Mutations in a minibinder designed against YtxJ

The target was the bacillithiol system protein YtxJ from Sphingobacterium.

Target sequence: MNWVPLNNLDQLQQILDSQQVCAIFKHSTTCGISGMAKKNFERFANLSDKSYDVYYLDLLAFREISNQIASIWHIQHQSPQLLILQGDTCIFNASHGEIDFDDLVTYLK

Starting binder sequence: MNARELILDLFERGETMTKAERRRLMRENFDLLLDLLRERFPDASEGEIKSYAYYFQFIFLNFFNYREAGLVEAHREITQMKRDFLDFVSQ

Every structure and binding effect described here was predicted by computation, and none was measured.

The first variant carried A74P, in helix 4 of the binder, where the alanine lay against target R43. The A74P variant was thought to leave the binder better able to bind the target, and it became the running best. P74 kept the contact with R43. Proline restricts the backbone and is often tolerated near the start of a helix, so it may have steadied this segment, although the contacts alone did not explain the gain.

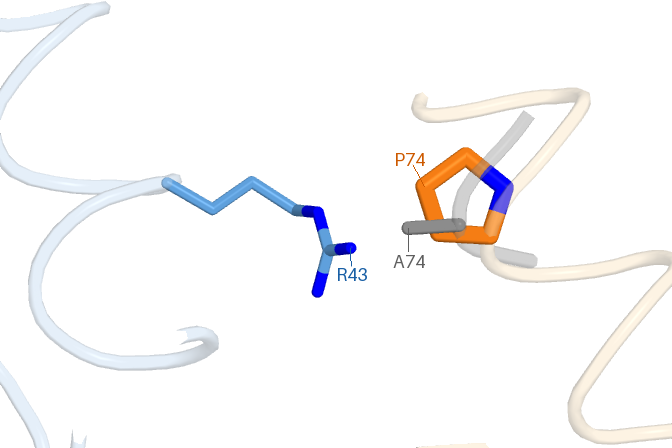
A74P is shown beside target R43, with the old side chain in gray, the new one in orange and target residues in blue. Dashes in these pictures mark polar contacts in a single prediction; the text follows the consensus of the predictions, so the two can differ.

Y66Q replaced a helix 3 tyrosine that hydrogen-bonded to target N40 and R43 and rested against N40 and F44. According to the prediction, this variant bound the target far better than the running best, and the mutation was carried forward. Q66 gave up the bond to R43 but kept the N40 bond and the F44 contact. Elsewhere, binder F58 reached target A37, binder M81 reached target M36, and binder N62 formed a hydrogen bond to the backbone of target G97. The slimmer glutamine probably let the surrounding surfaces settle closer together while still offering N40 a polar partner.

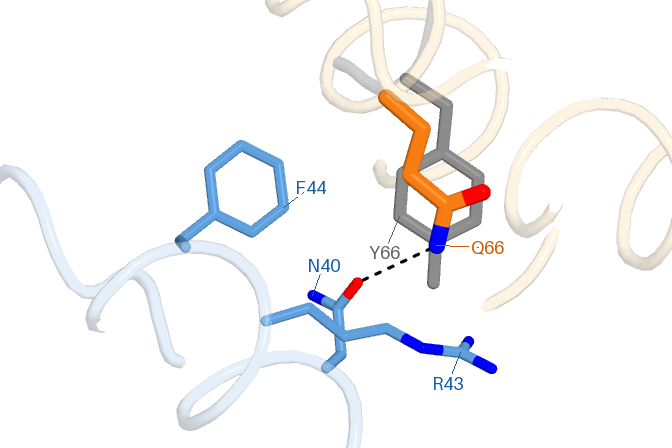
Y66Q is shown with target N40, R43 and F44.

R76A removed a helix 4 arginine that had no lasting contact with the target. Predicted affinity stayed about the same, and the mutation was not kept. A76 was also clear of the target. The contact between binder M81 and target M36 disappeared, which suggested that it contributed little.

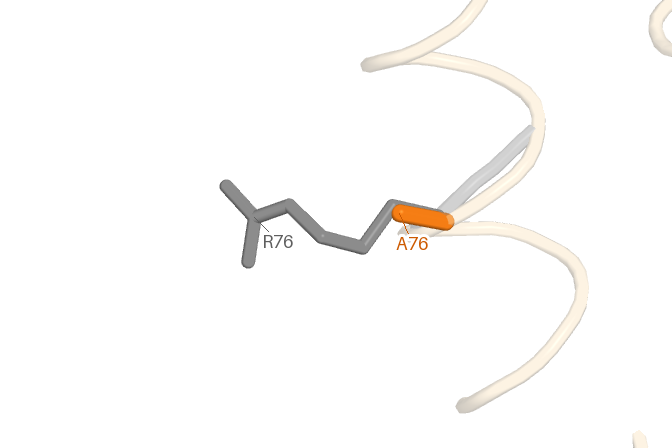
R76A is shown, with no target residue near enough to be drawn.

S90D placed a negative charge near the end of helix 4, where the serine lay outside the interface. The variant was thought to leave the binder about as able to bind the target as before, so the running best was unchanged. D90 found no partner either, and was presumably too distant for its charge to matter.

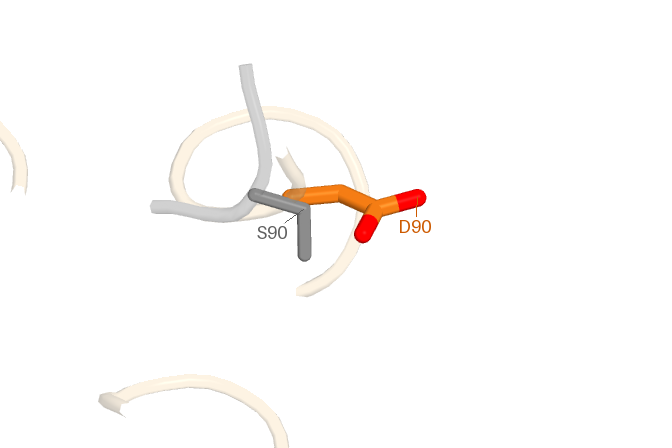
S90D is shown, with no target residue within drawing range.

Q66V exchanged the glutamine that hydrogen-bonded to target N40 and touched F44 for a short, branched hydrocarbon side chain. According to the prediction, the variant bound far worse than the running best, and it was discarded. V66 still touched F44 but could not bond to N40 through its side chain. Being smaller than tyrosine was apparently not enough at this position, which also seemed to need a polar tip with sufficient reach.

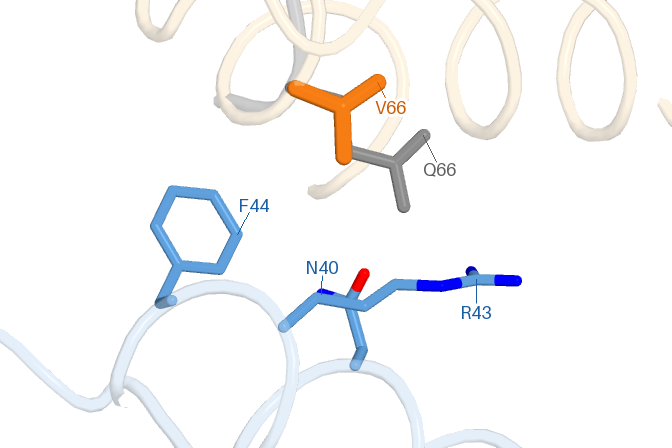
Q66V is shown with target N40, R43 and F44.

K19M altered a helix 2 lysine that lay against target D100 and formed salt bridges with D100 and D102. Predicted affinity fell sharply, and K19 was retained. The variant could not be placed on the target with confidence, so its contacts were unknown. Methionine resembles lysine in length and flexibility but is uncharged, which pointed to the positive charge as the feature needed beside these aspartates.

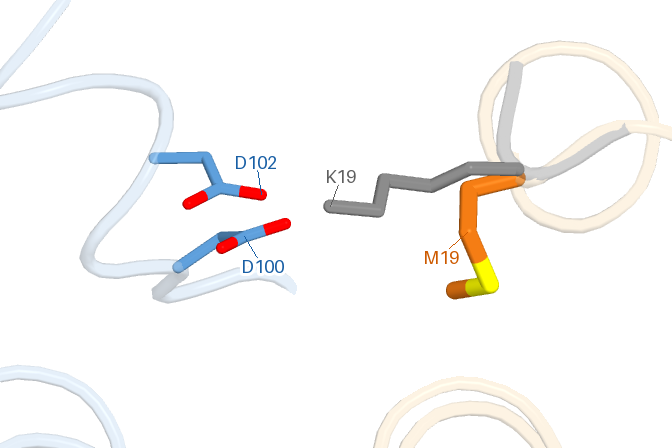
K19M, superimposed on the earlier design's pose, is shown with target D100 and D102.

R27Y, also in helix 2, replaced an arginine that formed a salt bridge with target E98. The variant was thought to leave the binder much less able to bind the target and was set aside. No reliable bound arrangement emerged. Tyrosine can donate a hydrogen bond but cannot balance the charge of a glutamate, so loss of the ion pair was the likely cause.

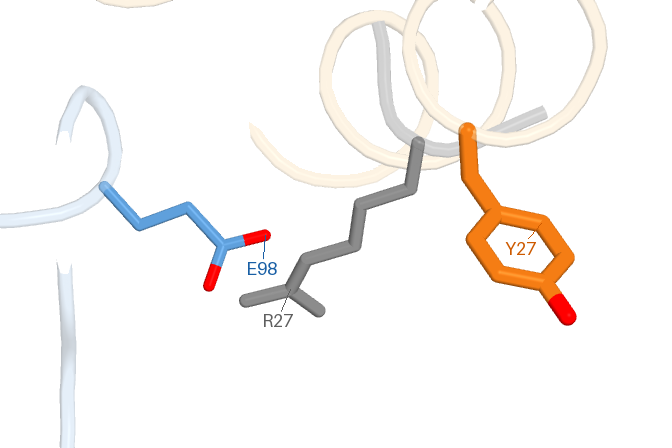
R27Y is shown with target E98.

A69T enlarged a helix 3 alanine whose methyl group sat against target F44. According to the prediction, the variant bound far worse than the running best, and it was not adopted. T69 still touched F44, but binder F58 lost contact with target A37 and N40, and binder R23 lost its salt bridge to target D100. A new salt bridge between binder K19 and target D103 apparently did not compensate. These scattered changes suggested that a branched side chain in a tight spot had shifted the binder on the target.

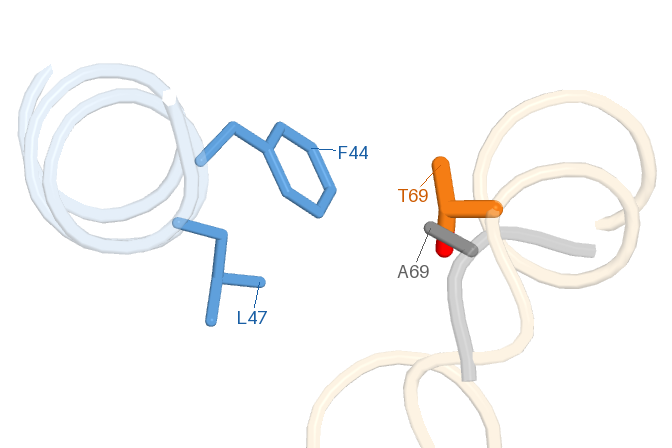
A69T is shown with target F44 and L47.

R23Q changed a helix 2 arginine that formed salt bridges with target D100 and D103 and hydrogen-bonded to the backbone of E98. Predicted affinity dropped steeply, and the arginine stayed. Q23 only grazed E98, and binder K19 also lost its salt bridge to target D102. The shorter, neutral glutamine could not replace the ion pairs, and R23 may also have helped hold the neighboring lysine against the acidic patch.

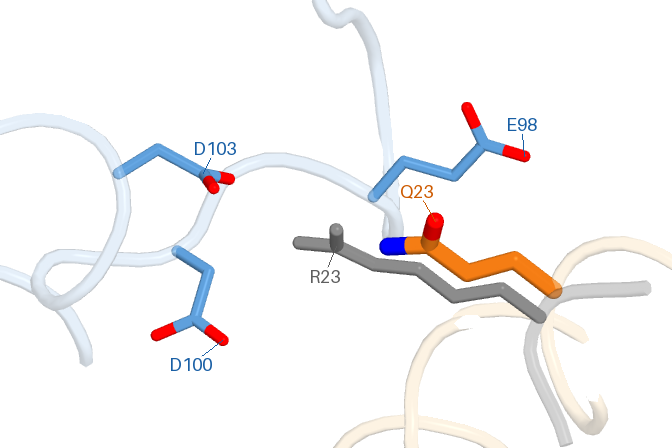
R23Q is shown with target E98, D100 and D103.

N65F introduced an aromatic ring in helix 3, where the asparagine made only glancing contact with target F44 and D100. The variant was thought to leave the binder far less able to bind the target and was dropped. Its position on the target was uncertain. The light contact of N65 evidently did not imply spare room: phenylalanine may have crowded the site or pressed a nonpolar ring against the charged D100.

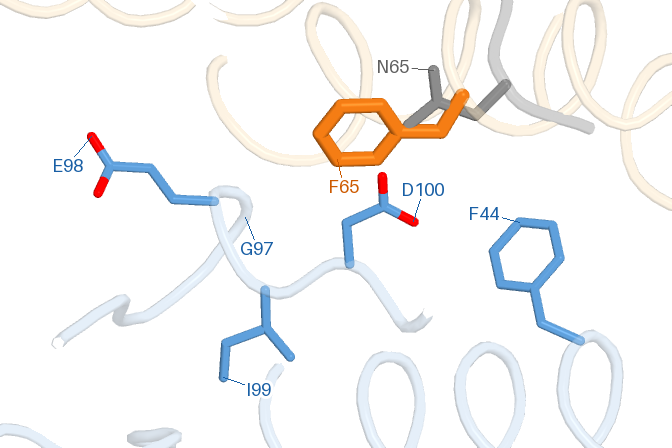
N65F is shown with target F44 and the G97 to D100 stretch.

Q66M+E77K changed both the glutamine that engaged target N40 and F44 and a helix 4 glutamate that formed a salt bridge with target R43. According to the prediction, the variant bound far worse than the running best, and neither mutation was kept. M66 merely brushed N40 and F44, while K77 put a positive charge close to that of R43. Binder N62 lost its bond to the target G97 backbone, although binder Q57 gained a close contact with G97. The missing hydrogen bonds and the charge repulsion were both plausible causes, and their shares could not be separated.

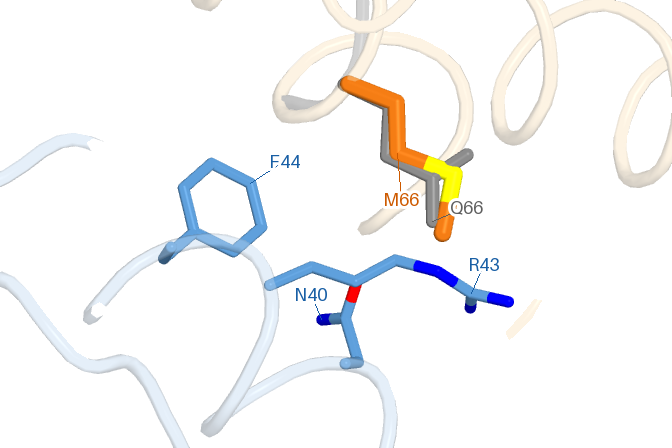
Q66M is shown with target N40, R43 and F44.

L61Y replaced a helix 3 leucine that lay against E98 in a target loop. Predicted affinity went down markedly, and L61 was retained. Y61 touched both G97 and E98, but binder F58 lost its contact with G97 and binder N62 lost its hydrogen bond to that residue's backbone. The ring probably took up space its neighbors needed to approach the loop.

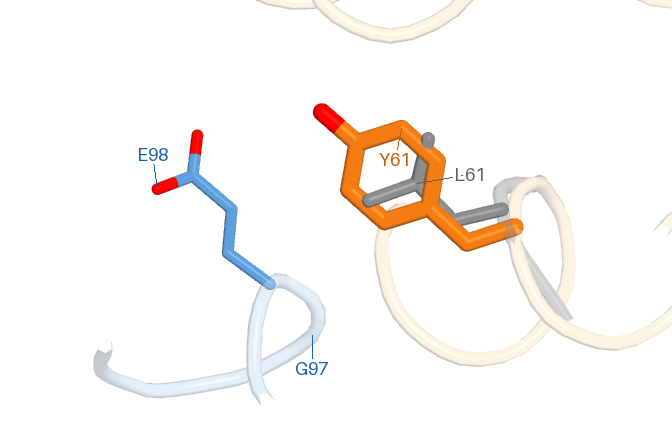
L61Y is shown with target G97 and E98.

R23N+A69L altered the arginine that engaged target E98, D100 and D103, together with the alanine facing target F44. The variant was thought to leave the binder much less able to bind the target and was not pursued. No dependable model of the complex was obtained. Asparagine lacked the charge of arginine, as glutamine had, and leucine added bulk where threonine had been poorly tolerated, so either mutation or both could have been responsible.

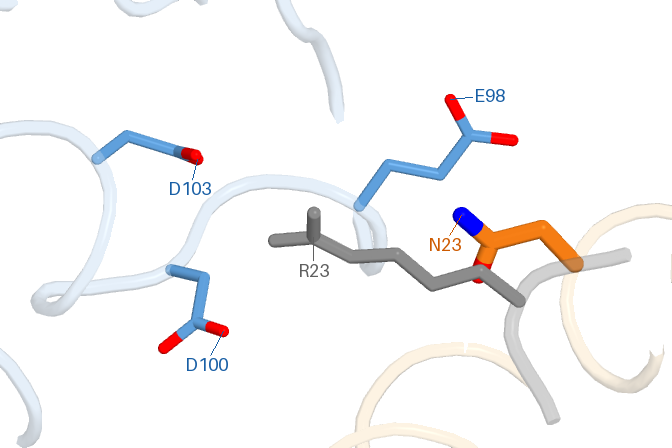
R23N is shown with target E98, D100 and D103.

A69Y put a tyrosine in place of the same alanine beside target F44. According to the prediction, the variant bound far worse than the running best, and A69 remained. Y69 kept the F44 contact and extended to target D102, touching it and forming a hydrogen bond. These added contacts did not explain the decline. Strain from fitting a large side chain was one possibility, consistent with the other enlargements at this position.

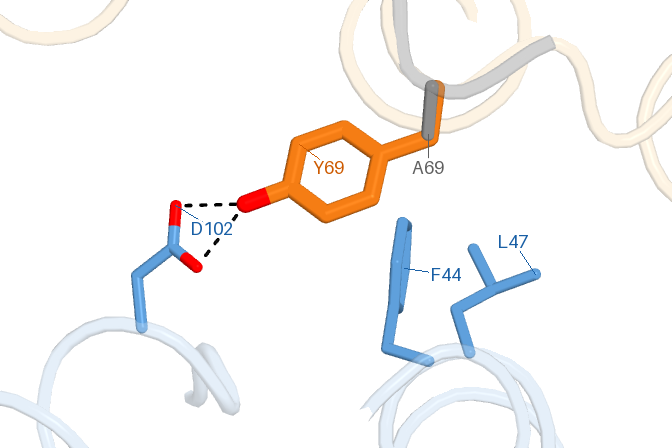
A69Y is shown with target F44, L47 and D102.

F11M+Y55H combined a change in helix 1, where the phenylalanine made no persistent target contact, with one in helix 3, where the tyrosine rested against target M36. Predicted affinity went up, and the variant became the running best, now carrying A74P+Y66Q+F11M+Y55H. M11 stayed out of the interface and H55 kept the M36 contact, so the contacts offered no explanation. The smaller ring may have fitted better beside M36, or methionine may have adjusted the binder's internal packing, but neither mutation was tested alone.

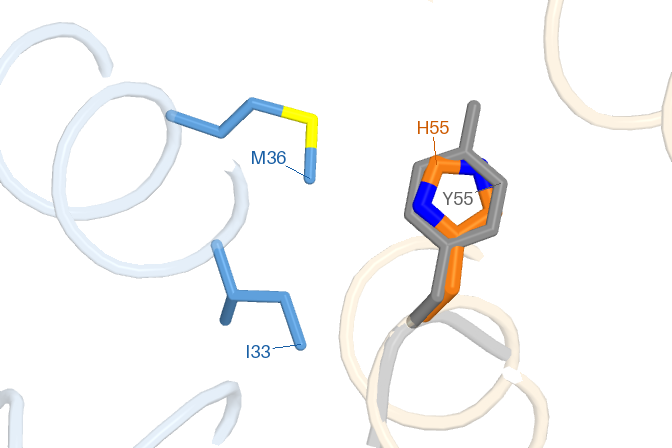
Y55H is shown with target I33 and M36.

L61W substituted tryptophan for the leucine lying against target E98. The variant was thought to leave the binder far less able to bind the target and was discarded. How it would sit on the target could not be predicted reliably. As with tyrosine, the likely difficulty was a large, rigid ring too close to the target loop.

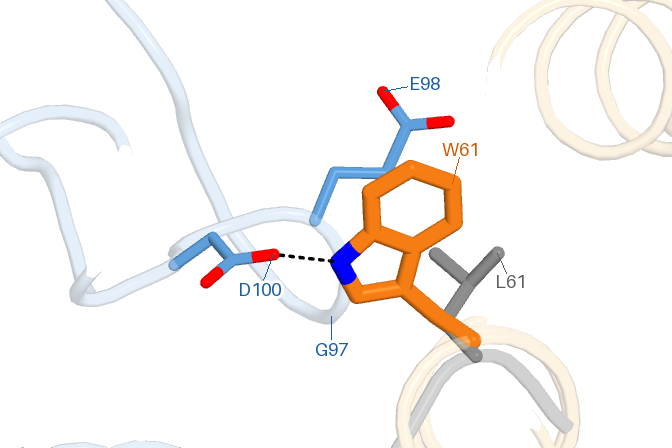
L61W is shown with target G97, E98 and D100.

L32R+Q66Y changed a helix 2 leucine that lay away from the target and restored the original tyrosine in place of the glutamine contacting target N40 and F44. According to the prediction, the variant bound far worse than the running best, and it was not carried forward. R32 did not engage the target. Y66 regained its original contacts, including the hydrogen bond to R43, while binder N62 lost its bond to the target G97 backbone. This mirrored Y66Q and suggested that tyrosine was the main cause, though an effect of L32R on the fold could not be excluded.

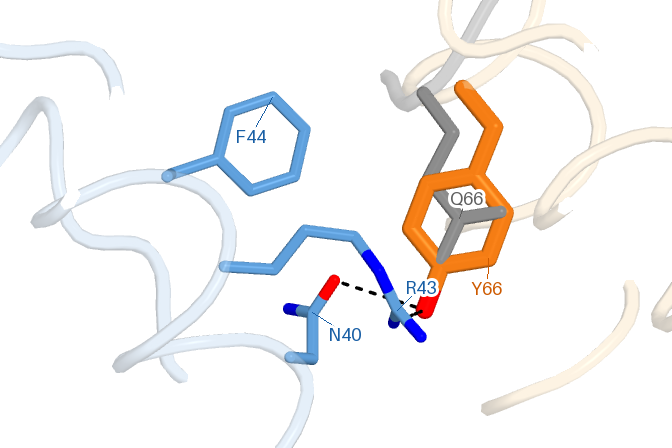
Q66Y is shown with target N40, R43 and F44.

L61F placed phenylalanine at the leucine position next to target E98. Predicted affinity fell substantially, and the leucine was kept. F61 touched G97 and E98, but the bond from binder N62 to the G97 backbone was lost, as was the contact of binder H55 with target M36. Because phenylalanine has no polar group, the problem shared by the aromatic residues here was probably size and shape rather than polarity.

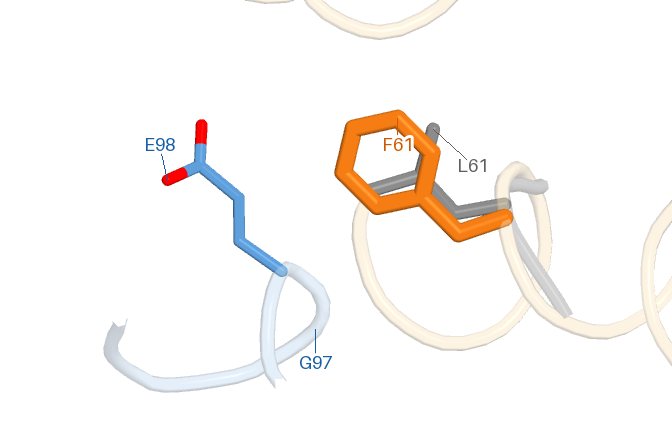
L61F is shown with target G97 and E98.

Q57K+F58A changed adjacent residues of helix 3. Q57 hydrogen-bonded to the backbone of target G97, and F58 lay across target M36, A37, N40 and G97. The variant was thought to leave the binder much less able to bind the target, and the running best stood. The modelling gave no trustworthy placement. Removing the ring probably left a gap between the target's helix and loop, and lysine may not have reproduced the backbone bond, but the two effects were not isolated.

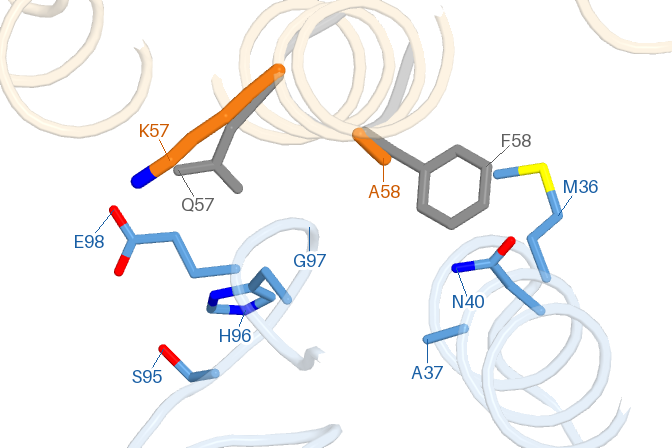
Q57K+F58A, superimposed on the earlier design's pose, is shown with target M36, A37, N40 and the S95 to E98 stretch.

The best design overall was therefore F11M+Y55H+Y66Q+A74P. It was predicted to bind far better than the starting design, and its interface was modelled with confidence.

Final binder sequence: MNARELILDLMERGETMTKAERRRLMRENFDLLLDLLRERFPDASEGEIKSYAYHFQFIFLNFFNQREAGLVEPHREITQMKRDFLDFVSQ

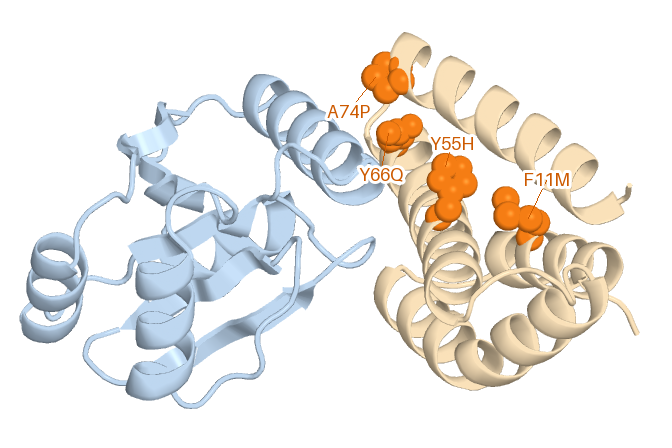
The final complex is shown with the target in pale blue, the binder in pale orange and the side chains that differ from the start as orange spheres.

Taken together, the predictions favored long, positively charged side chains at binder positions 19, 23 and 27, facing the acidic target residues E98, D100, D102 and D103. Neutral replacement at any of these positions was costly. Along the target's H96 to E98 loop, the favored arrangement had binder Y54 against H96, Q57 and N62 hydrogen-bonded to the G97 backbone, and leucine at position 61 against E98. Against the target's helical face, it had a medium-length polar side chain, glutamine, at position 66 to bond with N40, and the small alanine at position 69 beside F44. Binder F58 spanned the target's helix and loop, and binder E77 paired with target R43, although mutations at these two positions were examined only in combination with others. Binder H55 and M81 against target M36, L71 against F44 and L47, and P74 against R43 completed the interface.

The predictions disfavored aromatic rings at binder positions 61, 65 and 66, each larger residue tried at 69, a nonpolar side chain at 66 and, less certainly, a positive charge near target R43. The mutations at 76 and 90, away from the target, made little difference. Added contacts at one position were a poor guide to predicted affinity, which tended to favor side chains that matched the target's charges and left their neighbors room to reach it.